# Tuning a nanobody against an AlpA family phage regulatory protein

The target was an AlpA family phage regulatory protein from Burkholderiales.

Target sequence: MLDLKDALLRIDVVKQATGLSRATIYRRMKTNDFPAPCRLSARCSRWPAESIRNWIQAQRSLAESV

Starting nanobody, numbered sequentially rather than by an antibody scheme: QVQLQESGGGSVQPGGSLTLSCAASGYTSSILAMGWFRQAPGKENEGVAAINRDSGATTYADSVKGRFTISRDNAKDTVYLRMNSLKPEDTAIYYCASATFNVRTGLPAIYWGQGTQVTVSS

Computed backbone of the complex, before any changes:
Amino acid sequence: MLDLKDALLRIDVVKQATGLSRATIYRRMKTNDFPAPCRLSARCSRWPAESIRNWIQAQRSLAESV
Amino acid sequence: QVQLQESGGGSVQPGGSLTLSCAASGYTSSILAMGWFRQAPGKENEGVAAINRDSGATTYADSVKGRFTISRDNAKDTVYLRMNSLKPEDTAIYYCASATFNVRTGLPAIYWGQGTQVTVSS
């Protein structure tokens, strides 16, 4: 059984997990505001699940500590 | 990689007001949220207020709701804490914090300022 913490996520899953549109995700990548994907091929990019989880956690961390 | 500089602390009488400022420098594009924490003598560090960098969503501790307001000037990479109706129990060292995400390592981090003293006494 694959360990899902190591999963490589398609853009549709990243959109669902973050609530961001595709356009917003790519814009934030250009400004270093979002995790970079792993490229599986020239036209196939995936995001490590742990990076997406860590980004979401950083977004929420201070509010959760208040 | 991120440096935080607080200012605006001081002494006021009960019912008074102060505004704290925190200017961020360094790798500020990594900042996703900023906030204020405080530590009174003999007490644990306590979260006061936080603001999300992009959405502007705010969160406040119950003890300060209605009295304190957090805001951000994104152009200056600065957050403010406007403190009204101050009480003796608000006396503490106030620390600025930034939650960051390093896009190269994929790791979060929290950076802290050195703190500014707020004293509320008669």

All structures and binding effects here were computed, not measured, and may be mistaken.

## Trial 1: Leu32Ser/Ala33Trp

Leu32Ser/Ala33Trp was predicted to bind far more weakly than the reference, meaning the best design so far, here the starting nanobody. In CDR1, Leu32 had rested against Trp55, Ala58 and Gln59 on a target helix, while Ala33 grazed target Gln59 and Leu62. The variant had no reliable pose. Serine may have given up hydrophobic contact, or tryptophan may have been too large.

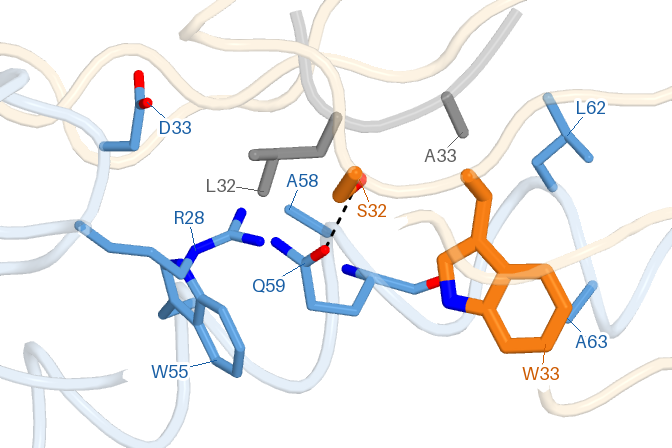
Leu32Ser/Ala33Trp near target Trp55, Ala58, Gln59 and Leu62, with old side chains gray, new ones orange and target residues blue. These views use one predicted model apiece and draw its polar contacts as dashes; some don't hold up in repeat predictions, and the text doesn't count them.

## Trial 2: Asp54Tyr

Asp54Tyr in the binder was expected to lower affinity. This CDR2 aspartate had formed a salt bridge with target Arg28. Tyrosine lay against target Arg28 and Asp33 and hydrogen-bonded to the latter, but these contacts apparently did not repay the lost charge pairing.

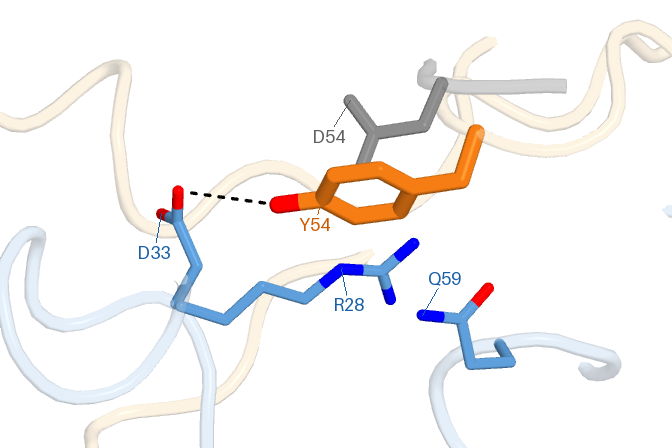
Asp54Tyr with target Arg28, Asp33 and Gln59.

## Trial 3: Leu32Phe/Ile110Leu

The verdict on Leu32Phe/Ile110Leu was much poorer predicted binding. Leu32 had fitted against target Trp55, Ala58 and Gln59, and Ile110 in CDR3 had brushed target Ser61 and Leu62. Both mutations preserved hydrophobicity, yet the variant could not be placed with confidence, suggesting that shape mattered at one or both sites.

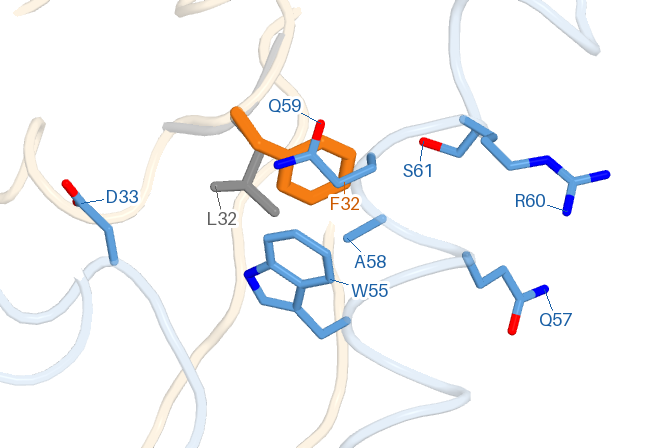
Leu32Phe, overlaid on the reference pose, near target Trp55, Ala58 and Gln59.

## Trial 4: Leu32Tyr/Asp54Tyr

The Leu32Tyr/Asp54Tyr variant fell far short of the reference in modelled binding. It gave up the binder's salt bridge to target Arg28 and put a ring where leucine had met target Trp55, Ala58 and Gln59. No dependable pose emerged. Asp54Tyr alone had been less damaging, so Leu32Tyr probably added to the harm.

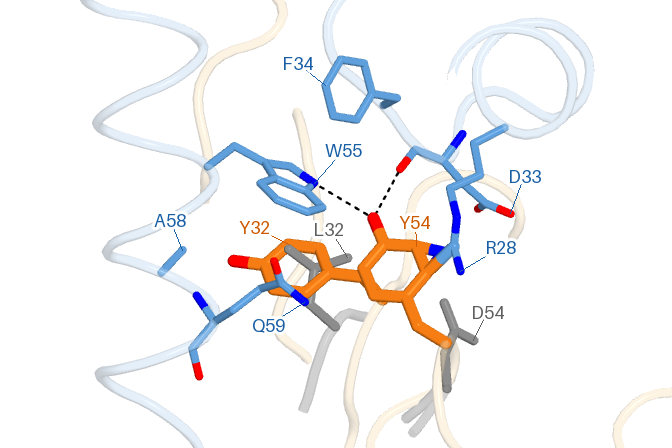
Leu32Tyr/Asp54Tyr with target Arg28, Trp55, Ala58 and Gln59.

## Trial 5: Gly35Asp/Ser98Asp

With Gly35Asp/Ser98Asp, the binder was predicted to bind much more weakly. Gly35 in CDR1 and Ser98 in CDR3 had each made only glancing contact with target Leu62. The variant's placement was uncertain, but burying carboxylates near a leucine would plausibly cost hydration without offering a charged partner.

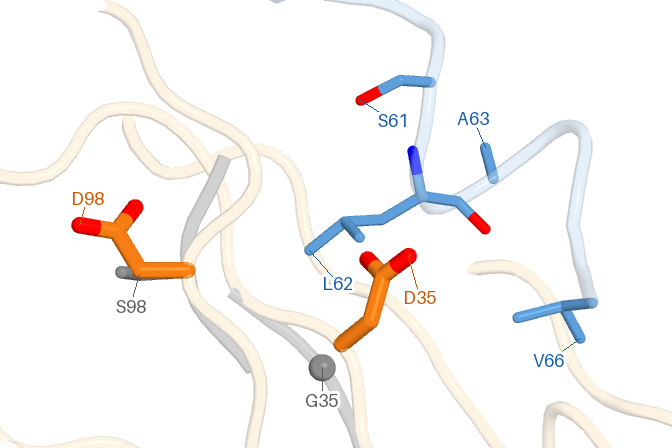
Gly35Asp/Ser98Asp, overlaid on the reference pose, near target Ser61, Leu62 and Ala63.

## Trial 6: Ala50Leu/Ala99Leu

Ala50Leu/Ala99Leu was expected to reduce affinity sharply. Ala50 in CDR2 and Ala99 in CDR3 had both packed against target Leu62, and enlarging them left no credible pose. Their small methyl groups may have provided the room that the target's leucine needed.

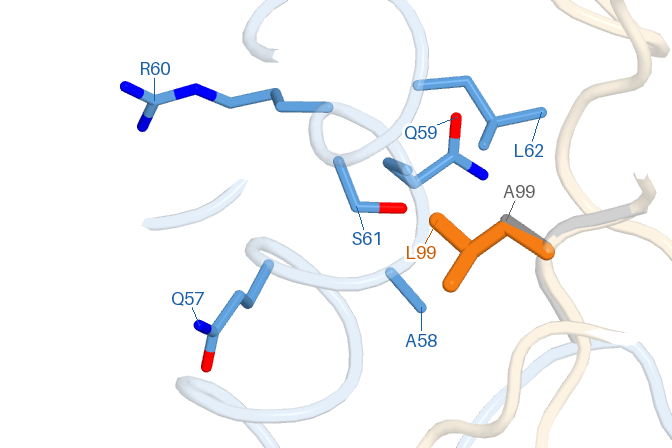
Ala99Leu, overlaid on the reference pose, near target Ala58, Ser61 and Leu62.

## Trial 7: Ala97Ser/Gly106Leu

For Ala97Ser/Gly106Leu, the result was far poorer computed binding. In CDR3, Ala97 had touched target Leu62, and Gly106 had hydrogen-bonded through its backbone to target Asn54. The variant lacked a trustworthy pose. A hydroxyl beside a hydrophobic residue, or a leucine in polar surroundings, could have been responsible.

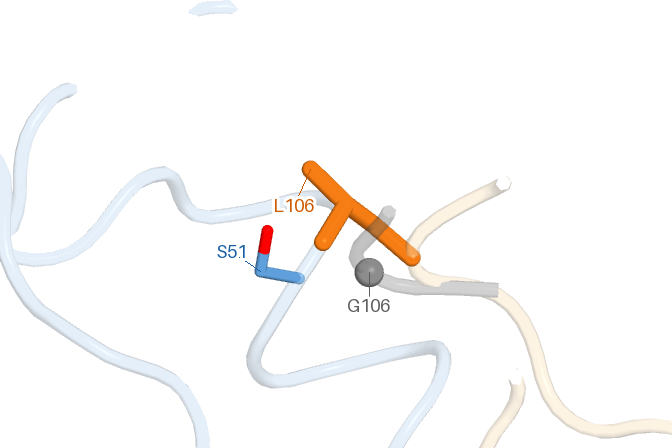
Gly106Leu, overlaid on the reference pose, near target Ser51.

## Trial 8: Thr59Val/Ala99Phe

The Thr59Val/Ala99Phe variant's predicted binding trailed the reference by a wide margin. Thr59 in CDR2 had lain against target Ala63 and Val66, and Ala99 against target Leu62. No binding mode could be assigned confidently. Because valine resembles threonine in size, crowding by phenylalanine seemed the likelier cause, though neither mutation was tested alone.

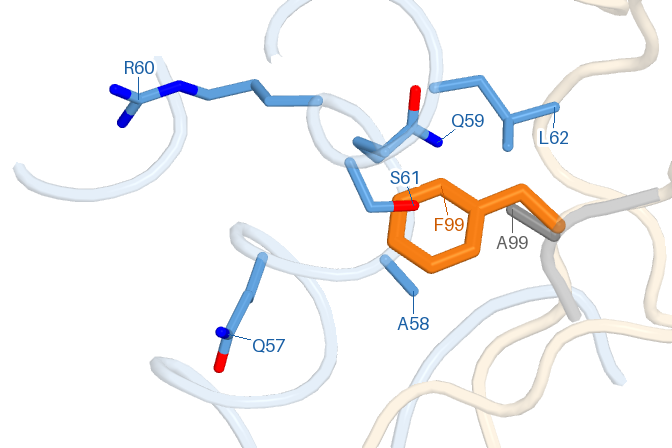
Ala99Phe, overlaid on the reference pose, near target Ala58, Ser61 and Leu62.

## Trial 9: Gly106Asn

Gly106Asn was predicted to bind more strongly than the reference. Asparagine retained glycine's backbone hydrogen bond to target Asn54, and also packed against and hydrogen-bonded to target Ser51. A compact amide seemed well suited to this polar stretch of helix. The variant became the reference.

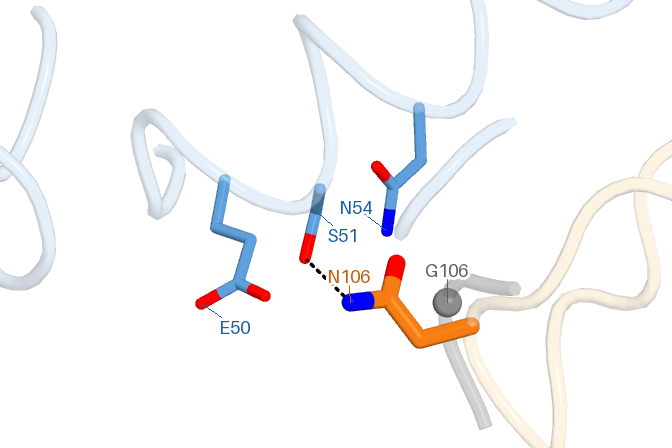
Gly106Asn with target Glu50, Ser51 and Asn54.

## Trial 10: Asn52Asp/Arg53Lys

Asn52Asp/Arg53Lys in CDR2 was expected to raise affinity. Binder residue 52 only grazed target Gln59, both before and after. Arg53 had formed a salt bridge with target Asp33 but sat close to the like charge of target Arg28. Lysine lost that bridge and only brushed Arg28, perhaps easing repulsion.

CDR1 also gained hydrogen bonds: binder Tyr27 to target Asp33 and the backbone of target Thr31, and the backbone of binder Ile31 to target Arg28. Neither mutation could be credited alone, and both were carried into the new reference.

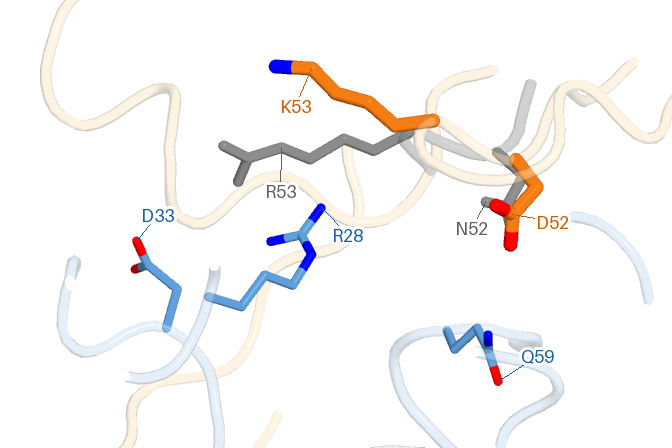
Asn52Asp/Arg53Lys with target Arg28, Asp33 and Gln59.

## Trial 11: Ser29Ala/Phe101Asp

The outcome for Ser29Ala/Phe101Asp was a steep drop in predicted binding. Ser29 in CDR1 had hydrogen-bonded to target Asp33 and, through its backbone, to target Arg28. Phe101 in CDR3 had nestled among target Pro35, Asn54, Trp55 and Ala58. Removing the hydroxyl and swapping the ring for a charge left no reliable pose, and either change could have contributed.

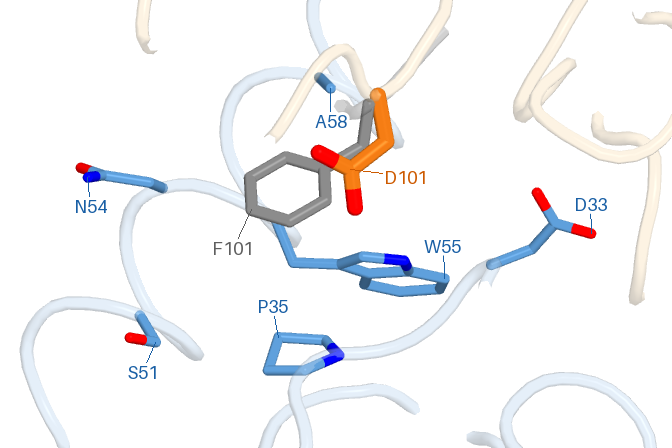
Phe101Asp, overlaid on the reference pose, near target Pro35, Asn54, Trp55 and Ala58.

## Trial 12: Asp54Gly/Asn106Gly

The Asp54Gly/Asn106Gly variant greatly underperformed the reference in modelled binding, with no convincing pose. By now, binder Asp54 had been touching target Leu20 and forming salt bridges with target Arg27 and Arg28, while binder Asn106 contacted target Ser51 and Asn54. The starting nanobody had managed with Gly106, so losing the aspartate was probably the heavier blow.

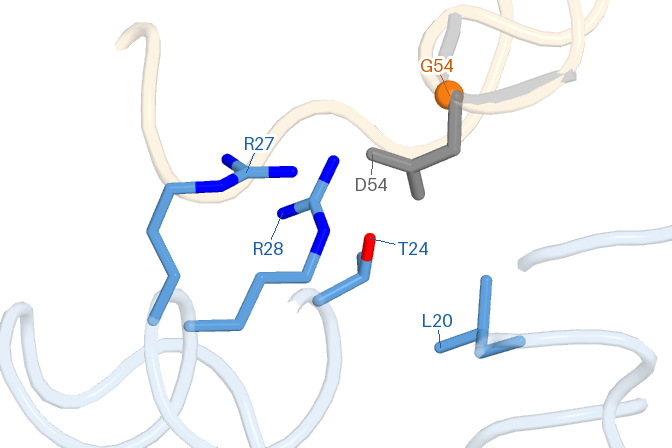
Asp54Gly, overlaid on the reference pose, near target Leu20, Arg27 and Arg28.

## Trial 13: Asp52His

The Asp52His binder was predicted to bind far more weakly than the reference. Where aspartate had hardly reached target Gln59, histidine packed against it and hydrogen-bonded to its backbone. However, binder Tyr27 lost its hydrogen bonds to target Thr31 and Asp33, and binder Ser29 lost its backbone bond to target Arg28. The larger residue may have shifted the binder, buying a local contact at CDR1's expense.

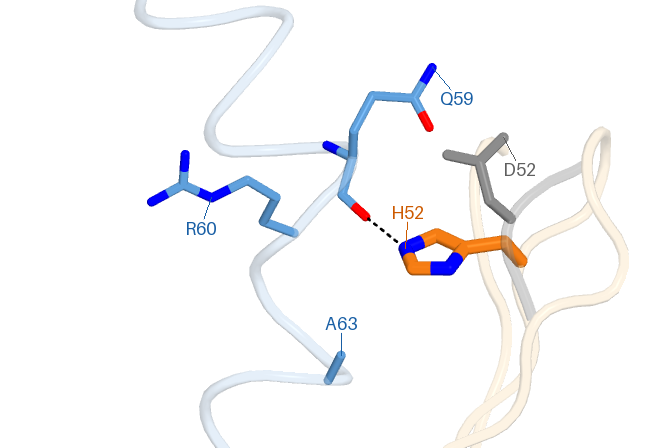
Asp52His with target Gln59, Arg60 and Ala63.

## Trial 14: Tyr27Ser/Phe101Leu

Tyr27Ser/Phe101Leu was expected to weaken affinity substantially. Binder Tyr27 had hydrogen-bonded to target Thr31 and Asp33, and Phe101 had covered target Pro35, Asn54, Trp55 and Ala58. The variant could not be positioned reliably. Serine may have lacked the reach, or leucine the broad aromatic face.

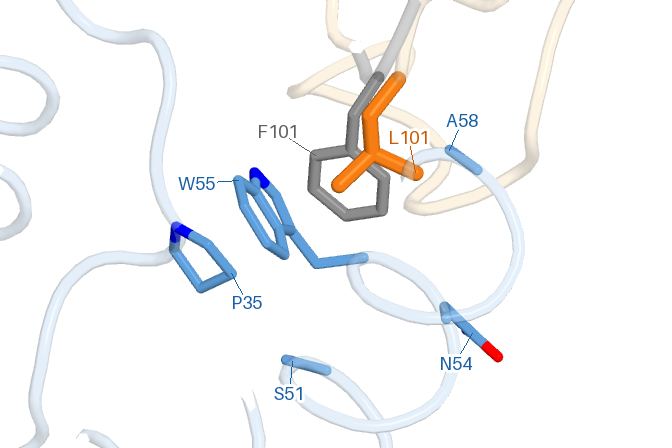
Phe101Leu, overlaid on the reference pose, near target Pro35, Asn54, Trp55 and Ala58.

## Trial 15: Val103Ala/Pro108Gly

The verdict on Val103Ala/Pro108Gly was improved predicted binding. In CDR3, Val103 had leaned on target loop residues Asn32, Asp33 and Phe34. Alanine kept the contact with Asn32 and added a backbone-to-backbone hydrogen bond to it. Pro108 had packed against target Ala58, which glycine only skimmed.

Binder Phe101 also gained contact with target Phe34, although binder Tyr27 lost its bond to target Asp33. Together, the smaller residues may have let CDR3 settle closer to the target loop. This variant became the reference.

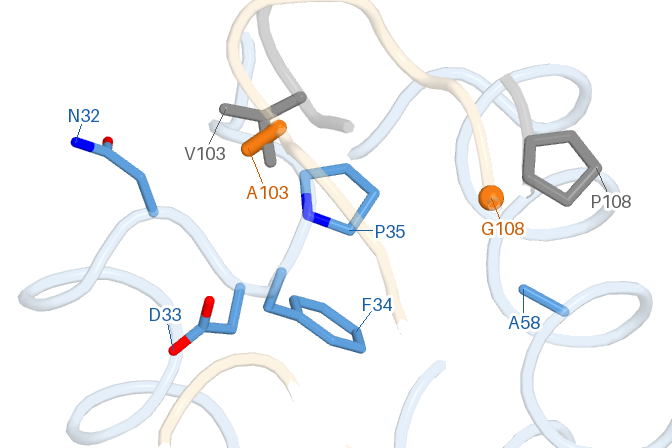
Val103Ala/Pro108Gly with target Asn32, Asp33, Phe34 and Ala58.

## Trial 16: Ile31Arg/Lys53Arg

The Ile31Arg/Lys53Arg variant lagged far behind the reference in computed binding. Binder residue 31 lost its backbone hydrogen bond to target Arg28, and Arg53 brought positive charge close to that arginine, which lysine had only brushed. Binder Ser29 lost its bonds to target Arg28 and Asp33, and binder Asp54 its salt bridge to target Arg27. Repulsion plausibly unsettled the whole patch.

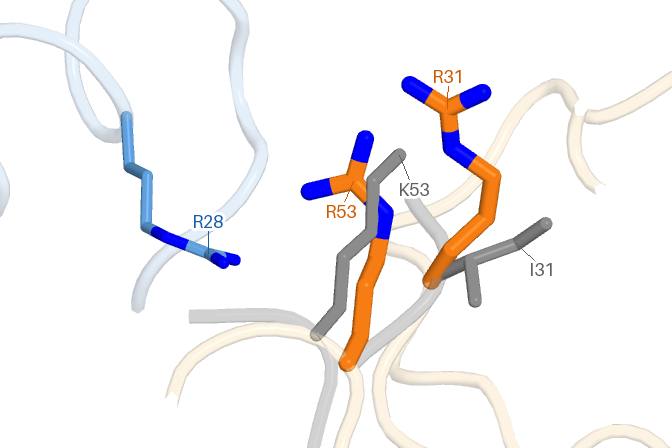
Ile31Arg/Lys53Arg with target Arg28.

## Trial 17: Asp54Phe/Ala99Asp

Asp54Phe/Ala99Asp was predicted to bind much more weakly than the reference. It removed the carboxylate that had paired with target Arg27 and Arg28, and introduced one where alanine had met target Leu62. No credible pose remained, and each mutation looked mismatched to its surroundings.

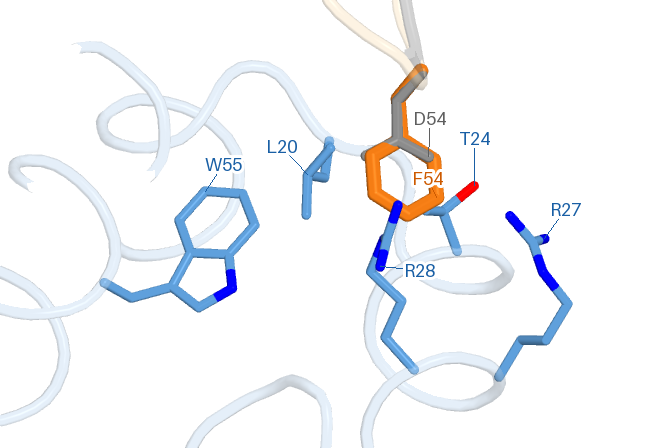
Asp54Phe, overlaid on the reference pose, near target Leu20, Arg27 and Arg28.

## Trial 18: Asp54Asn/Ala103Leu

Asp54Asn/Ala103Leu was expected to lower affinity markedly. The neutral asparagine still touched target Arg28 but could not maintain the salt bridges. Leucine spread across target Asn32, Phe34 and Pro35 yet lacked alanine's backbone bond to Asn32. Binder Ser29 and Ile31 also lost their hydrogen bonds to the target. Extra packing apparently could not replace these polar links.

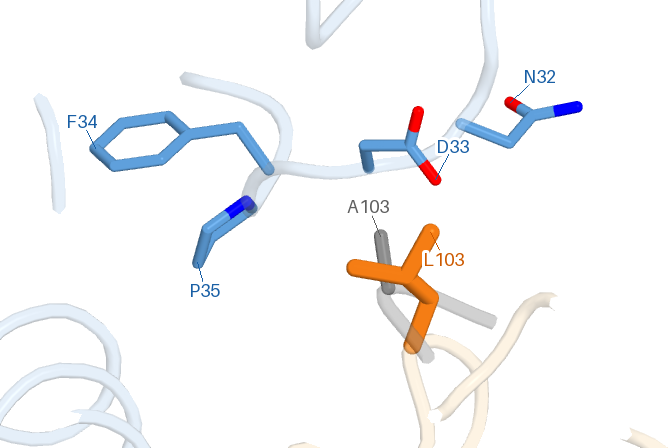
Ala103Leu with target Asn32, Phe34 and Pro35.

## Trial 19: Asp54Ser

The result for Asp54Ser was far poorer predicted binding. Aspartate had touched target Leu20 and paired with target Arg27 and Arg28, whereas serine scarcely reached Arg28. The backbone bonds from binder Ser29 and Ile31 to that arginine vanished too. This single mutation suggested that the carboxylate also helped organize neighboring contacts.

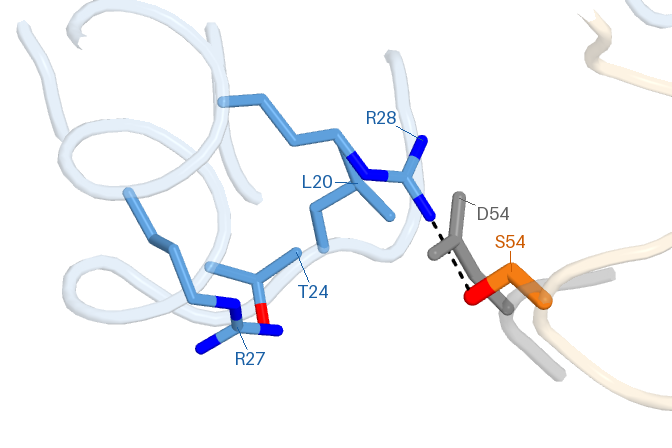
Asp54Ser with target Leu20, Arg27 and Arg28.

## The final design and what the target favored

The best design came from trial 15 and carried Asn52Asp/Arg53Lys/Val103Ala/Gly106Asn/Pro108Gly. It was predicted to bind far more strongly than the starting nanobody, with a confidently modelled interface.

Final sequence: QVQLQESGGGSVQPGGSLTLSCAASGYTSSILAMGWFRQAPGKENEGVAAIDKDSGATTYADSVKGRFTISRDNAKDTVYLRMNSLKPEDTAIYYCASATFNARTNLGAIYWGQGTQVTVSS

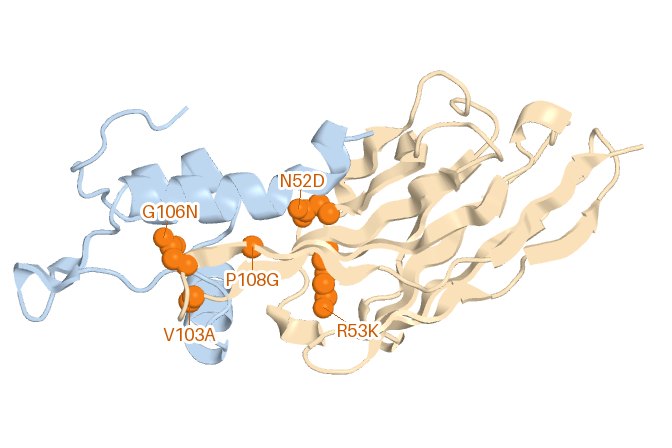
The final complex, with the target pale blue, the binder pale orange and side chains that differ from the start as orange spheres.

The predictions favored a snug, nonpolar seat for target Leu62, formed by binder Ala50, Ala97 and Ala99 with Phe37 and Ile110. Around target Trp55, they favored keeping binder Leu32 and the aromatic Phe101. Variants with added bulk or charge around Leu62, or replacements at binder positions 32 or 101, fared badly, although these mutations always came in pairs.

At target Arg27 and Arg28, the predictions favored a negative charge at binder position 54, supported by backbone hydrogen bonds from binder Ser29 and Ile31. They also favored a compact asparagine at binder position 106 facing target Ser51, and aspartate over histidine at position 52 beside target Gln59. Lys53 helped as part of its pair, as did the small Ala103 and Gly108 together. The changes to avoid were neutralizing binder Asp54, bringing arginines toward target Arg28, and adding bulk that gained local contact while costing hydrogen bonds elsewhere.